The starting design is a minibinder of 64 residues, built as three helices joined by short loops. Its target is the tyrosine-protein phosphatase yvh1 (isoform X1) from the parasitoid wasp Copidosoma floridanum, and the stretch modelled here may be only one domain of that protein. How the starting design sits on the target is an open question: the model finds no placement that can be trusted, so no contact can be assigned to any of its side chains. The binder is rich in glutamate and aspartate, with most of its arginines on the third helix. Each verdict on binding below is a prediction that rests on a modelled interface; the structures are computed too, and nothing has been measured.

Target sequence: MHGYVYIHITQIKCKRCRSLLFTEEASPPLDSHGQLIKAGERSTKCNSDVPEECLFLAEENMPDWVQEVVDRENWIKGKLYCPLCHARIGSFDFVSTKKCNCGEYVPPPIRITYSKVDSPHR

Starting binder sequence: NDEEEREEQKREIMEIFKEILYNVGGFSDDDIEELLEELQSMLDEGEDKREVFRALREFLRSAN

Predicted complex (target, then binder):
């Protein structure tokens, strides 16, 4: 078995019920500028030292349970709830033109609120 | 039936695109109409909705 190393998979879980929401390998967390957040780090809000309130996901990598809601809402916008316990997890908005505070980027369309999940990025 | 439901869903999506594009501001009517034709074509060809909305988002970003 040459060339293979087992990698610890980092899990993001619902804070209320502890169900698995997604893994960082399947759905890499992004900052508000669409850049990967390094393992164990937390991004700051654009042009500030204030910690970001959410992590972002790209449409290419959204979890299946998110995909189901997005399809139901015709890829416009909506709220995201834990598929097991229905706790509020975040939101999505595919049609926003609102840029970040620096005025250069529209943040990725899927938002996961840090306070609603257990994440190594907190 | 399923075919009629899919056609109505496409019409609803296209009406939403029109509302967004004409209310955002900063784009000419010609550019908006060209994009709407492209988005309509993508939907008619069965393109993945992910790609259709990415095209809309890229257009919206070009003015900002």
């Amino acid at each position: 078995m040459h060339g293979y190393v087992y990698i610890h998979i980092t899990q993001i879980k619902c804070k209320r019920c502890r169900s698995l929401l997604f893994t960082e390998e399947a759905s890499p967390p992004l900052d508000s500028h669409g850049q990967l957040i390094k393992a164990g780090e937390r991004s700051t809000k654009c042009n500030s030292d204030v910690p970001e309130e959410c992590l972002f996901l790209a449409e290419e990598n959204m979890p299946d349970w998110v995909q189901e809601v997005v399809d139901r809402e015709n890829w416009i916008k909506g709220k995201l709830y834990c598929p097991l316990c229905h706790a509020r997890i975040g939101s999505f908005d595919f049609v926003s033109t609102k840029k970040c505070n620096c005025g250069e980027y529209v943040p990725p369309p899927i938002r996961i609120t840090y306070s609603k999940v257990d994440s190594p990025h907190r | 039936n399923d075919e009629e439901e899919r056609e109505e869903q496409k019409r609803e999506i296209m009406e939403i695109f029109k509302e967004i594009l004409y209310n955002v501001g900063g784009f000419s009517d010609d550019d908006i109409e060209e994009l709407l034709e492209e988005l309509q074509s993508m939907l008619d060809e069965g393109e993945d909705k992910r790609e259709v909305f990415r095209a809309l988002r890229e257009f919206l970003r070009s003015a900002n």

Each trial changes one or two residues of the best design so far, and a variant replaces that design only if it is predicted to bind better.

Trial 1 makes the substitution I20L, on the first helix of the binder. The variant is predicted to bind far better than the starting design, and it becomes the best design so far. With isoleucine at position 20 there is no reliable pose to describe. With leucine there is one, and L20 rests against V95 and T97 of the target. Both residues are greasy and of the same size, differing only in where the side chain branches, so the gain may come from a slightly different fit. Without a starting pose for comparison, that remains a guess.

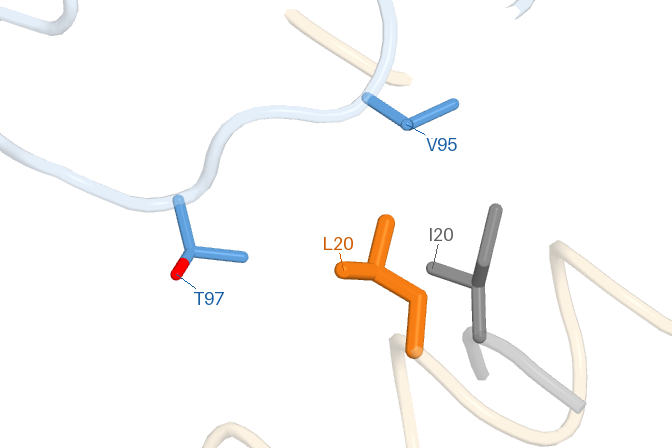
Close-up of I20L, with the old side chain in gray, the new one in orange and the target residues V95 and T97 in blue. The close-ups each come from a single predicted structure, whose polar contacts are dashed; some don't hold up in repeat predictions, and the text doesn't count them.

Trial 2 makes the substitution E38R, on the second helix. It is predicted to be helpful, and R38 is carried forward. The contacts offer no explanation, because neither the glutamate nor the arginine has a lasting contact with the target. The change does replace a negative charge with a positive one on a very acidic binder, and a long-range effect of charge is possible, but nothing in the modelled interface confirms it.

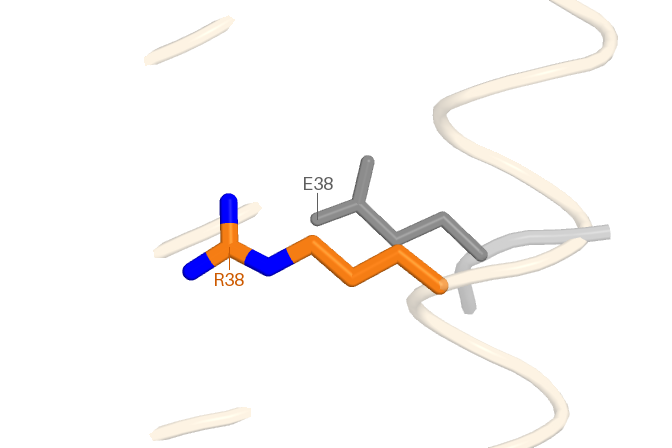
Close-up of E38R, where no target residue is close enough to be drawn.

Trial 3 makes the substitution F53V, on the third helix. The smaller side chain is predicted to bind better, so V53 joins the best design so far. Before the change, F53 lies against four target residues, W75, I76, F94 and V95; afterwards V53 keeps only W75. The whole binder shifts in its modelled pose. Q9 trades its looser contact with N74 for a hydrogen bond to it, F17 comes to rest on I76, and K49 settles against N74, while L20 and V24 both leave T97. A plausible reading is that a less bulky residue at 53 lets the binder settle differently, and that the new arrangement makes up for the contacts the phenylalanine gave.

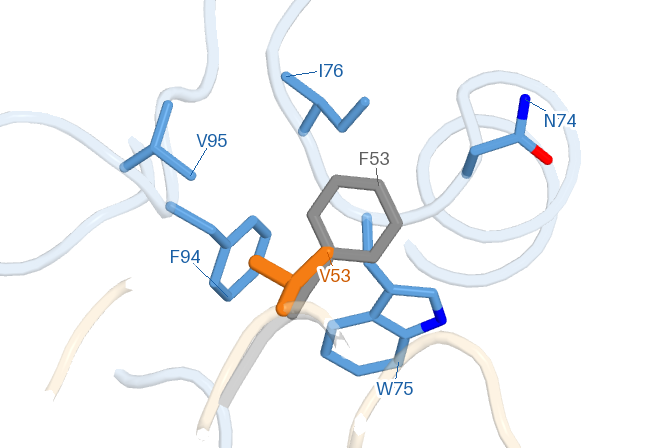
Close-up of F53V, with the old binder laid onto the new pose and target residues N74, W75, I76, F94 and V95 drawn.

Trial 4 makes the substitution Q40R, two residues along from R38 on the second helix. It is predicted to be harmless: binding comes out about the same, and the best design so far keeps Q40. Neither side chain has a lasting contact with the target, which fits the flat result. Another positive charge on this helix, then, brings no predicted gain of its own.

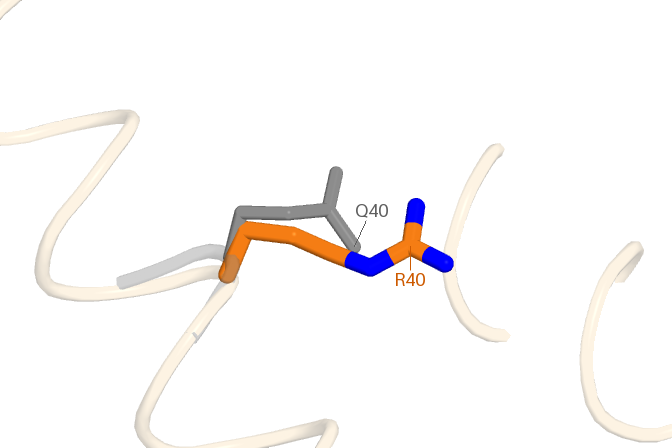
Close-up of Q40R, where no target residue is close enough to be drawn.

Trial 5 makes the substitution R57L, on the third helix. The variant is predicted to bind far worse, and R57 stays. In the best design so far, R57 forms a salt bridge with E59 of the target. Leucine has no charge to offer that glutamate, and L57 lies against P109 instead. The pose shifts as well: I16 gains V95 and L20 gains S96 and T97, but Q9 loses its hydrogen bond to N74, I13 loses its contact with N74, and F17 loses I76. The likeliest reason for the drop is the lost charge pairing, although the shift in pose may contribute.

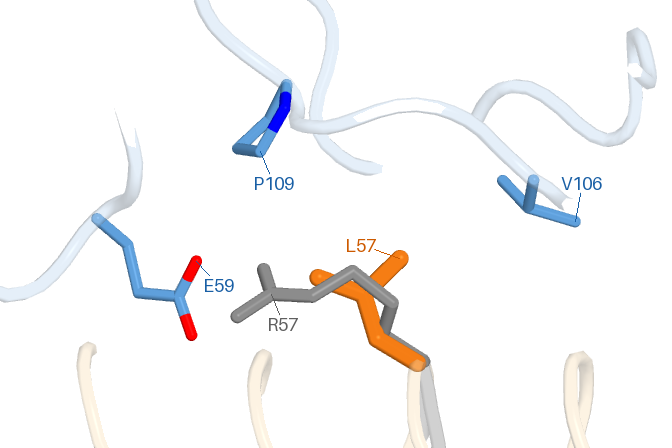
Close-up of R57L, with the old binder laid onto the new pose and target residues E59, V106 and P109 drawn.

Trial 6 makes the substitution L20F, back on the first helix. It is predicted to be very harmful, and L20 stays. Taken alone, the local contacts look richer: L20 touches only V95, whereas F20 reaches both V95 and T97. F17 also gains V95, V24 gains T97, and K49 exchanges its looser contact with N74 for a hydrogen bond. Yet the pose moves, and R50 and R54 both lose their salt bridges with E59. The bulkier ring may push the binder into a position where those charged pairs no longer form, which would cost more than the added greasy contact returns.

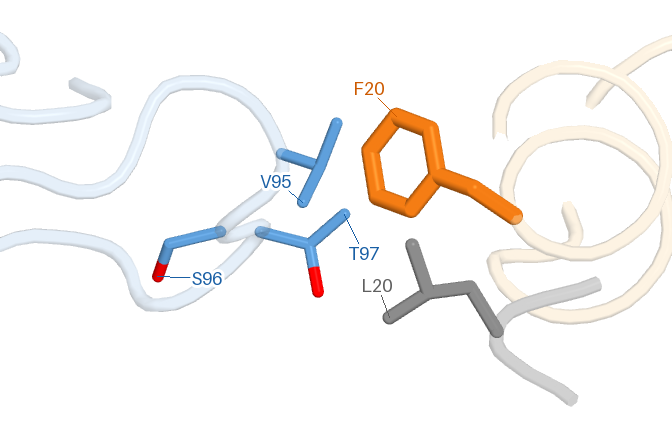
Close-up of L20F, with target residues V95, S96 and T97 drawn.

Trial 7 makes the substitution R50I, on the third helix. Binding is predicted to be far worse, so the arginine is kept. R50 does two jobs in the best design so far: it forms a salt bridge with E59, and it lies against both E59 and W75. With isoleucine in its place, the model no longer gives a pose that can be trusted, so the new side chain's contacts cannot be described. Isoleucine could still offer a greasy surface to W75, but it has no charge for E59, and that is the probable weakness.

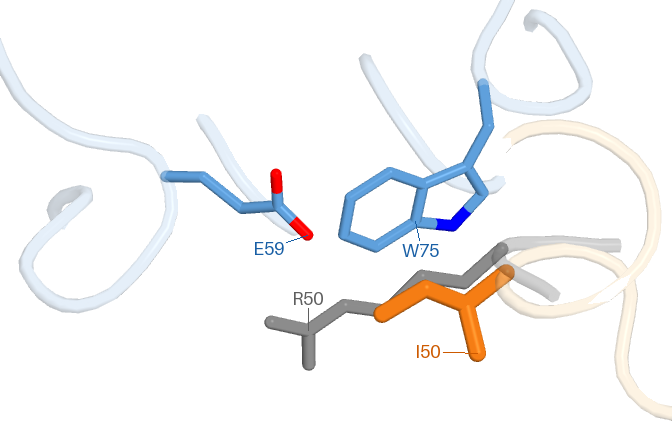
Close-up of R50I, with the variant laid onto the earlier design's pose and target residues E59 and W75 drawn.

Trial 8 makes the substitution V53Y, at the position where valine replaced phenylalanine. This variant too is predicted to bind far worse, and V53 remains. Valine's contact is with W75; for the tyrosine, no reliable pose emerges. Tyrosine brings back a large aromatic ring and adds a polar hydroxyl group. Since the phenylalanine at this position was also predicted to be weaker than valine, bulk is a reasonable suspect.

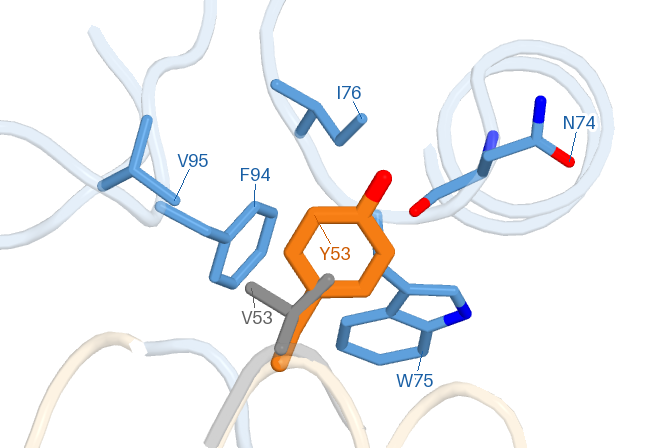
Close-up of V53Y, with the variant laid onto the earlier design's pose and target residues N74, W75, I76, F94 and V95 drawn.

Trial 9 makes two substitutions together, K18R/L20I, both on the first helix. The pair is predicted to bind better, and both changes are carried forward. Position 20 thus returns to the isoleucine of the starting design, now in a different setting. I20 touches V95 just as L20 did, and residue 18 has no lasting contact with the target either as lysine or as arginine. The contacts therefore do not account for the gain, and because the two changes were made together, neither can be credited with it.

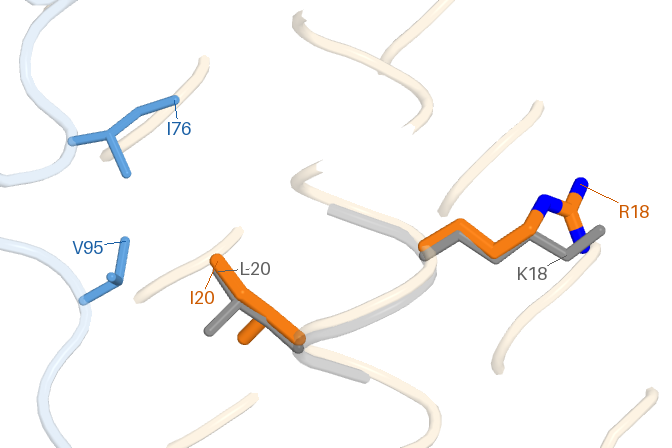
Close-up of K18R/L20I, with target residues I76 and V95 drawn.

Trial 10 pairs E12I, on the first helix, with N64Q, at the binder's last residue, in the loop after the third helix. The double substitution E12I/N64Q is predicted to be harmless, with binding about the same, and neither change is kept. Residue 12 has no lasting contact with the target before or after. At position 64, asparagine only grazes K99, while the longer glutamine rests against it more fully. That extra contact at the edge of the interface appears to add little.

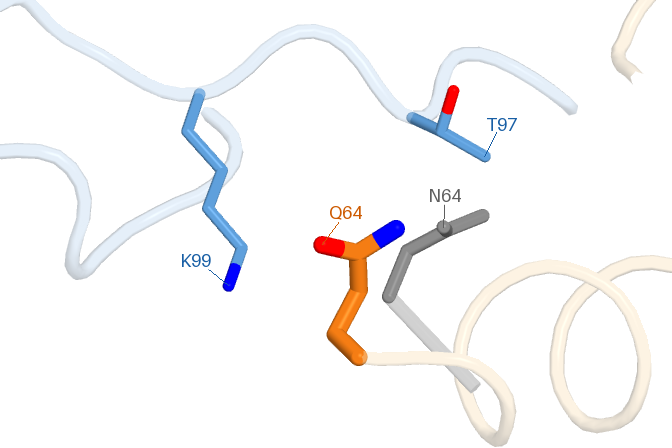
Close-up of N64Q, made here together with E12I, with target residues T97 and K99 drawn.

Trial 11 makes the substitution F17Y, on the first helix. It is predicted to be harmful, though less severely than the worst changes so far, and F17 stays. Both the phenylalanine and the tyrosine lie against I76, so the main contact survives. Elsewhere, Q9 loses its hydrogen bond to N74 and L60 loses its contact with T97. The one chemical difference is the added hydroxyl group, and a polar group beside greasy I76 may be poorly placed.

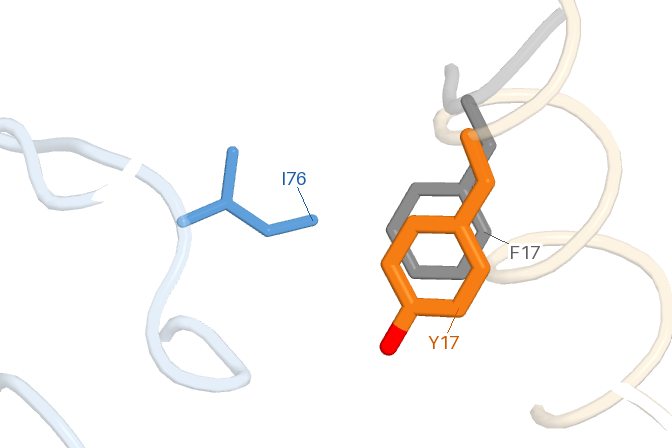
Close-up of F17Y, with target residue I76 drawn.

Trial 12 makes the substitution E12I by itself. It is predicted to be harmless, leaving binding about the same, and the best design so far keeps E12. Neither residue makes a lasting contact with the target. In the model I20 drops its contact with V95 and L60 drops T97, yet the predicted binding hardly responds, a reminder that a changed list of contacts does not always mean a changed outcome.

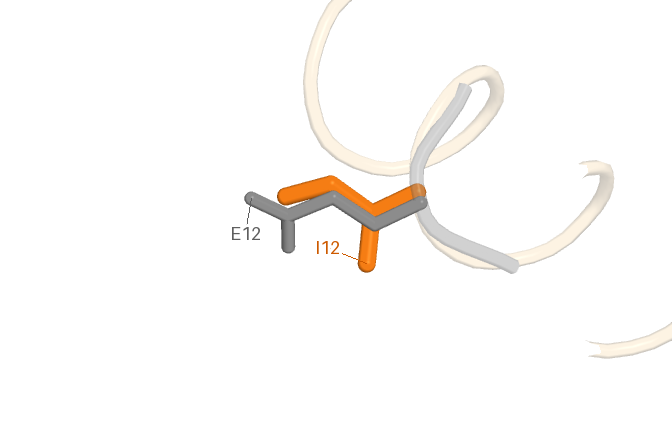
Close-up of E12I, where no target residue is close enough to be drawn.

Trial 13 makes the substitution I20E, which puts a negative charge at position 20. The variant is predicted to bind far worse, and I20 is kept. E20 still touches V95, and there are even gains nearby, with V24 reaching T97 and R57 reaching F94. What changes is the character of the contact: a charged side chain now sits beside a greasy valine. That mismatch is the simplest explanation for the loss.

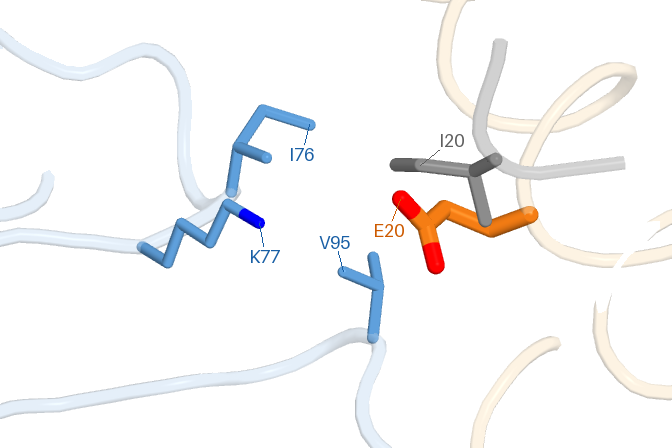
Close-up of I20E, with target residues I76, K77 and V95 drawn.

Trial 14 makes the substitution Q9I, near the start of the first helix. Predicted binding is about the same, so the change is harmless and Q9 stays. The glutamine makes a hydrogen bond to N74, which isoleucine cannot replace; I9 only brushes that residue. Evidently the hydrogen bond is not worth much in the prediction, or the greasier side chain makes up for it.

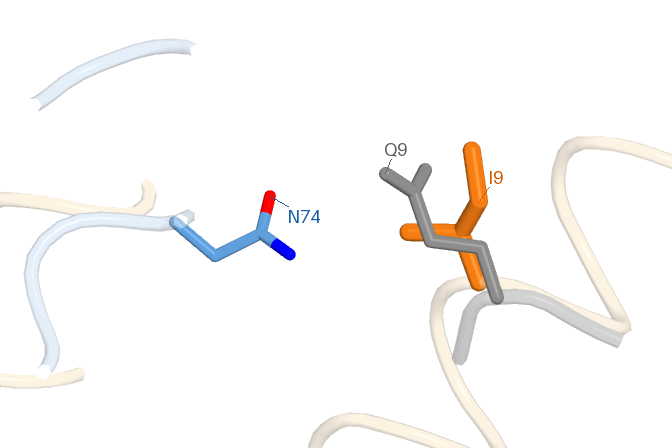
Close-up of Q9I, with target residue N74 drawn.

Trial 15 makes the substitution R54L, on the third helix. It is predicted to be very harmful, and R54 stays. The arginine forms a salt bridge with E59, whereas L54 merely lies against E59 and F94. The neighbors rearrange: R57 gives up its own salt bridge with E59, picking up contacts with F94 and P109 and a hydrogen bond to the backbone of P107, and R50 loses its looser contact with E59. As with R57L, an uncharged leucine cannot answer the target's glutamate, which probably explains much of the loss.

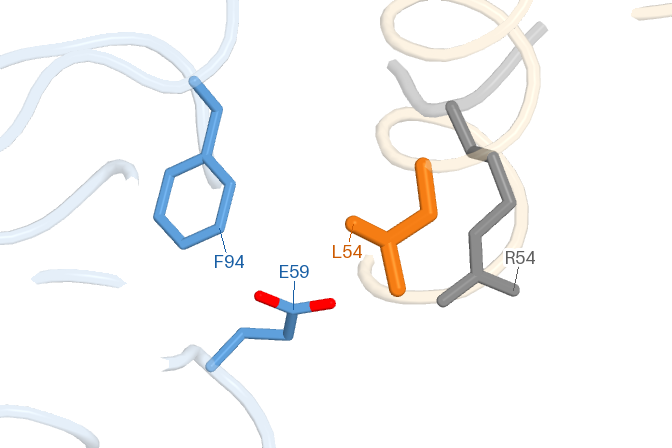
Close-up of R54L, with target residues E59 and F94 drawn.

Trial 16 makes the substitution N64Q without its earlier partner. Again it is predicted to be harmless, with binding about the same, and N64 is kept. The glutamine gains the same fuller contact with K99, while L60 loses T97. Neither E12I nor N64Q, then, shifts the prediction noticeably, whether alone or together.

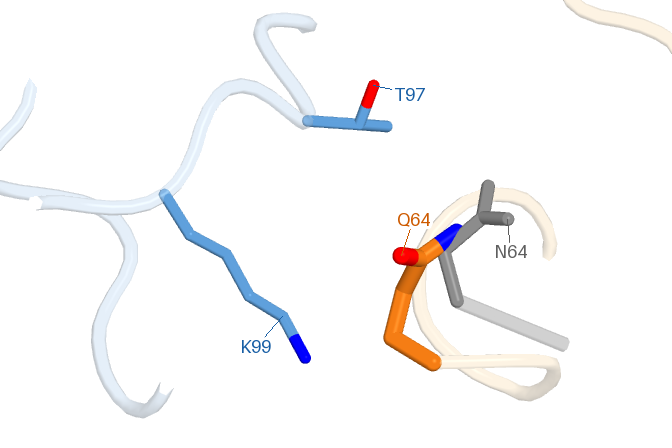
Close-up of N64Q made alone, with target residues T97 and K99 drawn.

Trial 17 makes the substitution R61K, near the end of the third helix. Although it keeps the positive charge, the variant is predicted to bind far worse, and R61 stays. The arginine makes a hydrogen bond to the backbone of S96 and lies against V106. K61 loses both and has only a faint contact with T97. Charge alone seems not to be enough here; arginine's larger polar end group is probably what matters.

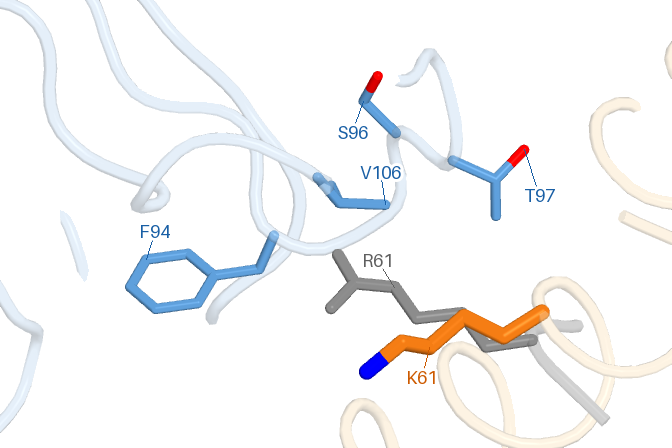
Close-up of R61K, with target residues F94, S96, T97 and V106 drawn.

Trial 18 makes the substitution R50V, a second test of a greasy residue at position 50. It is predicted to be very harmful, and R50 is retained. This time there is a pose to inspect. V50 still lies against W75, but the salt bridge and the contact with E59 are gone. K49 moves from N74 to W75, R54 forms a salt bridge with E60, Q9 loses its hydrogen bond to N74, and R57 loses one to the backbone of F94. Keeping W75 does not rescue the variant, which again points to the charge pairing with E59 as the probable need.

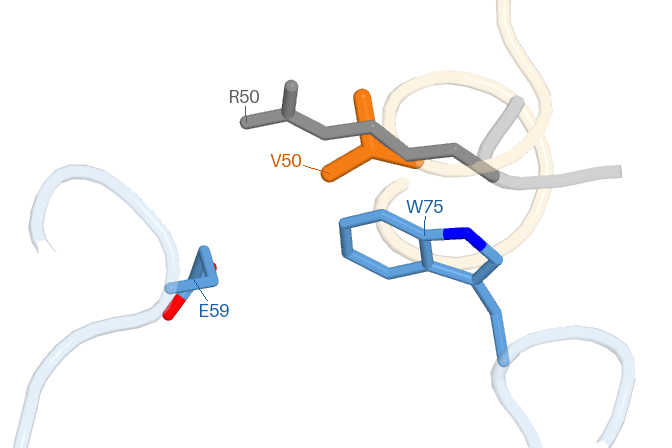
Close-up of R50V, with target residues E59 and W75 drawn.

The best design overall is the one reached in trial 9. It differs from the starting design by K18R, E38R and F53V, with isoleucine again at position 20, and it is predicted to bind far better than the starting design, now with a confident modelled pose.

Final binder sequence: NDEEEREEQKREIMEIFREILYNVGGFSDDDIEELLERLQSMLDEGEDKREVVRALREFLRSAN

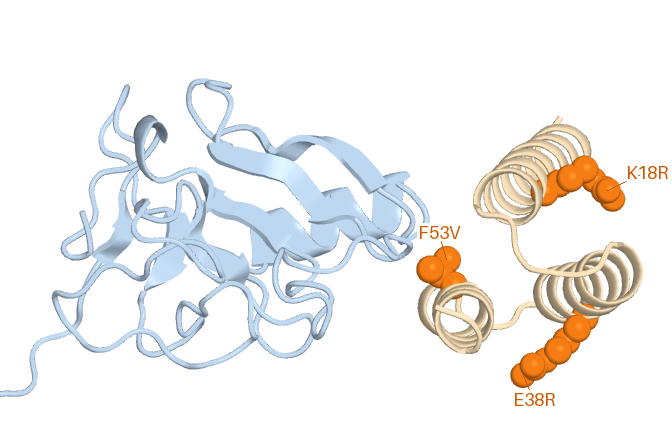
The whole final complex, with the target in pale blue, the binder in pale orange and the side chains that differ from the start as orange spheres.

What the predictions favor for this target is a third helix that carries arginines to an acidic spot and a first helix that offers greasy side chains beside it. The glutamate E59 is the center of the charged part. R50, R54 and R57 all form salt bridges with it in the final model, and every uncharged replacement tried at those positions is predicted to bind far worse. R61 serves a different spot, the backbone of S96 and the side chain of V106, and there even lysine is a poor substitute.

The greasy part is more particular about size and polarity. Beside W75, position 53 favors compact valine over phenylalanine or tyrosine. Beside V95, position 20 favors leucine or isoleucine, while bulky phenylalanine and charged glutamate are both predicted to be very harmful. Which of the two aliphatic residues is better stays unsettled: leucine wins in the starting design, but the later return to isoleucine came together with K18R. Beside I76, position 17 prefers phenylalanine to tyrosine. I13 and I16 on the first helix and K49 and L60 on the third also touch the target in the final model, but none of them was varied, so their importance is untested.

Other positions are forgiving. The changes tried at 9, 12, 40 and 64 leave predicted binding about the same, even where a hydrogen bond to N74 is lost or a contact with K99 is gained. Arginine at 38 is predicted to help without touching the target, for reasons the model does not show. For a new binder, the predictions favor securing the arginines around E59 and S96 first, then fitting modest greasy side chains against W75, V95 and I76, and avoiding extra bulk at 53 and 20, added polarity at 17 and 20, and any loss of charge facing E59.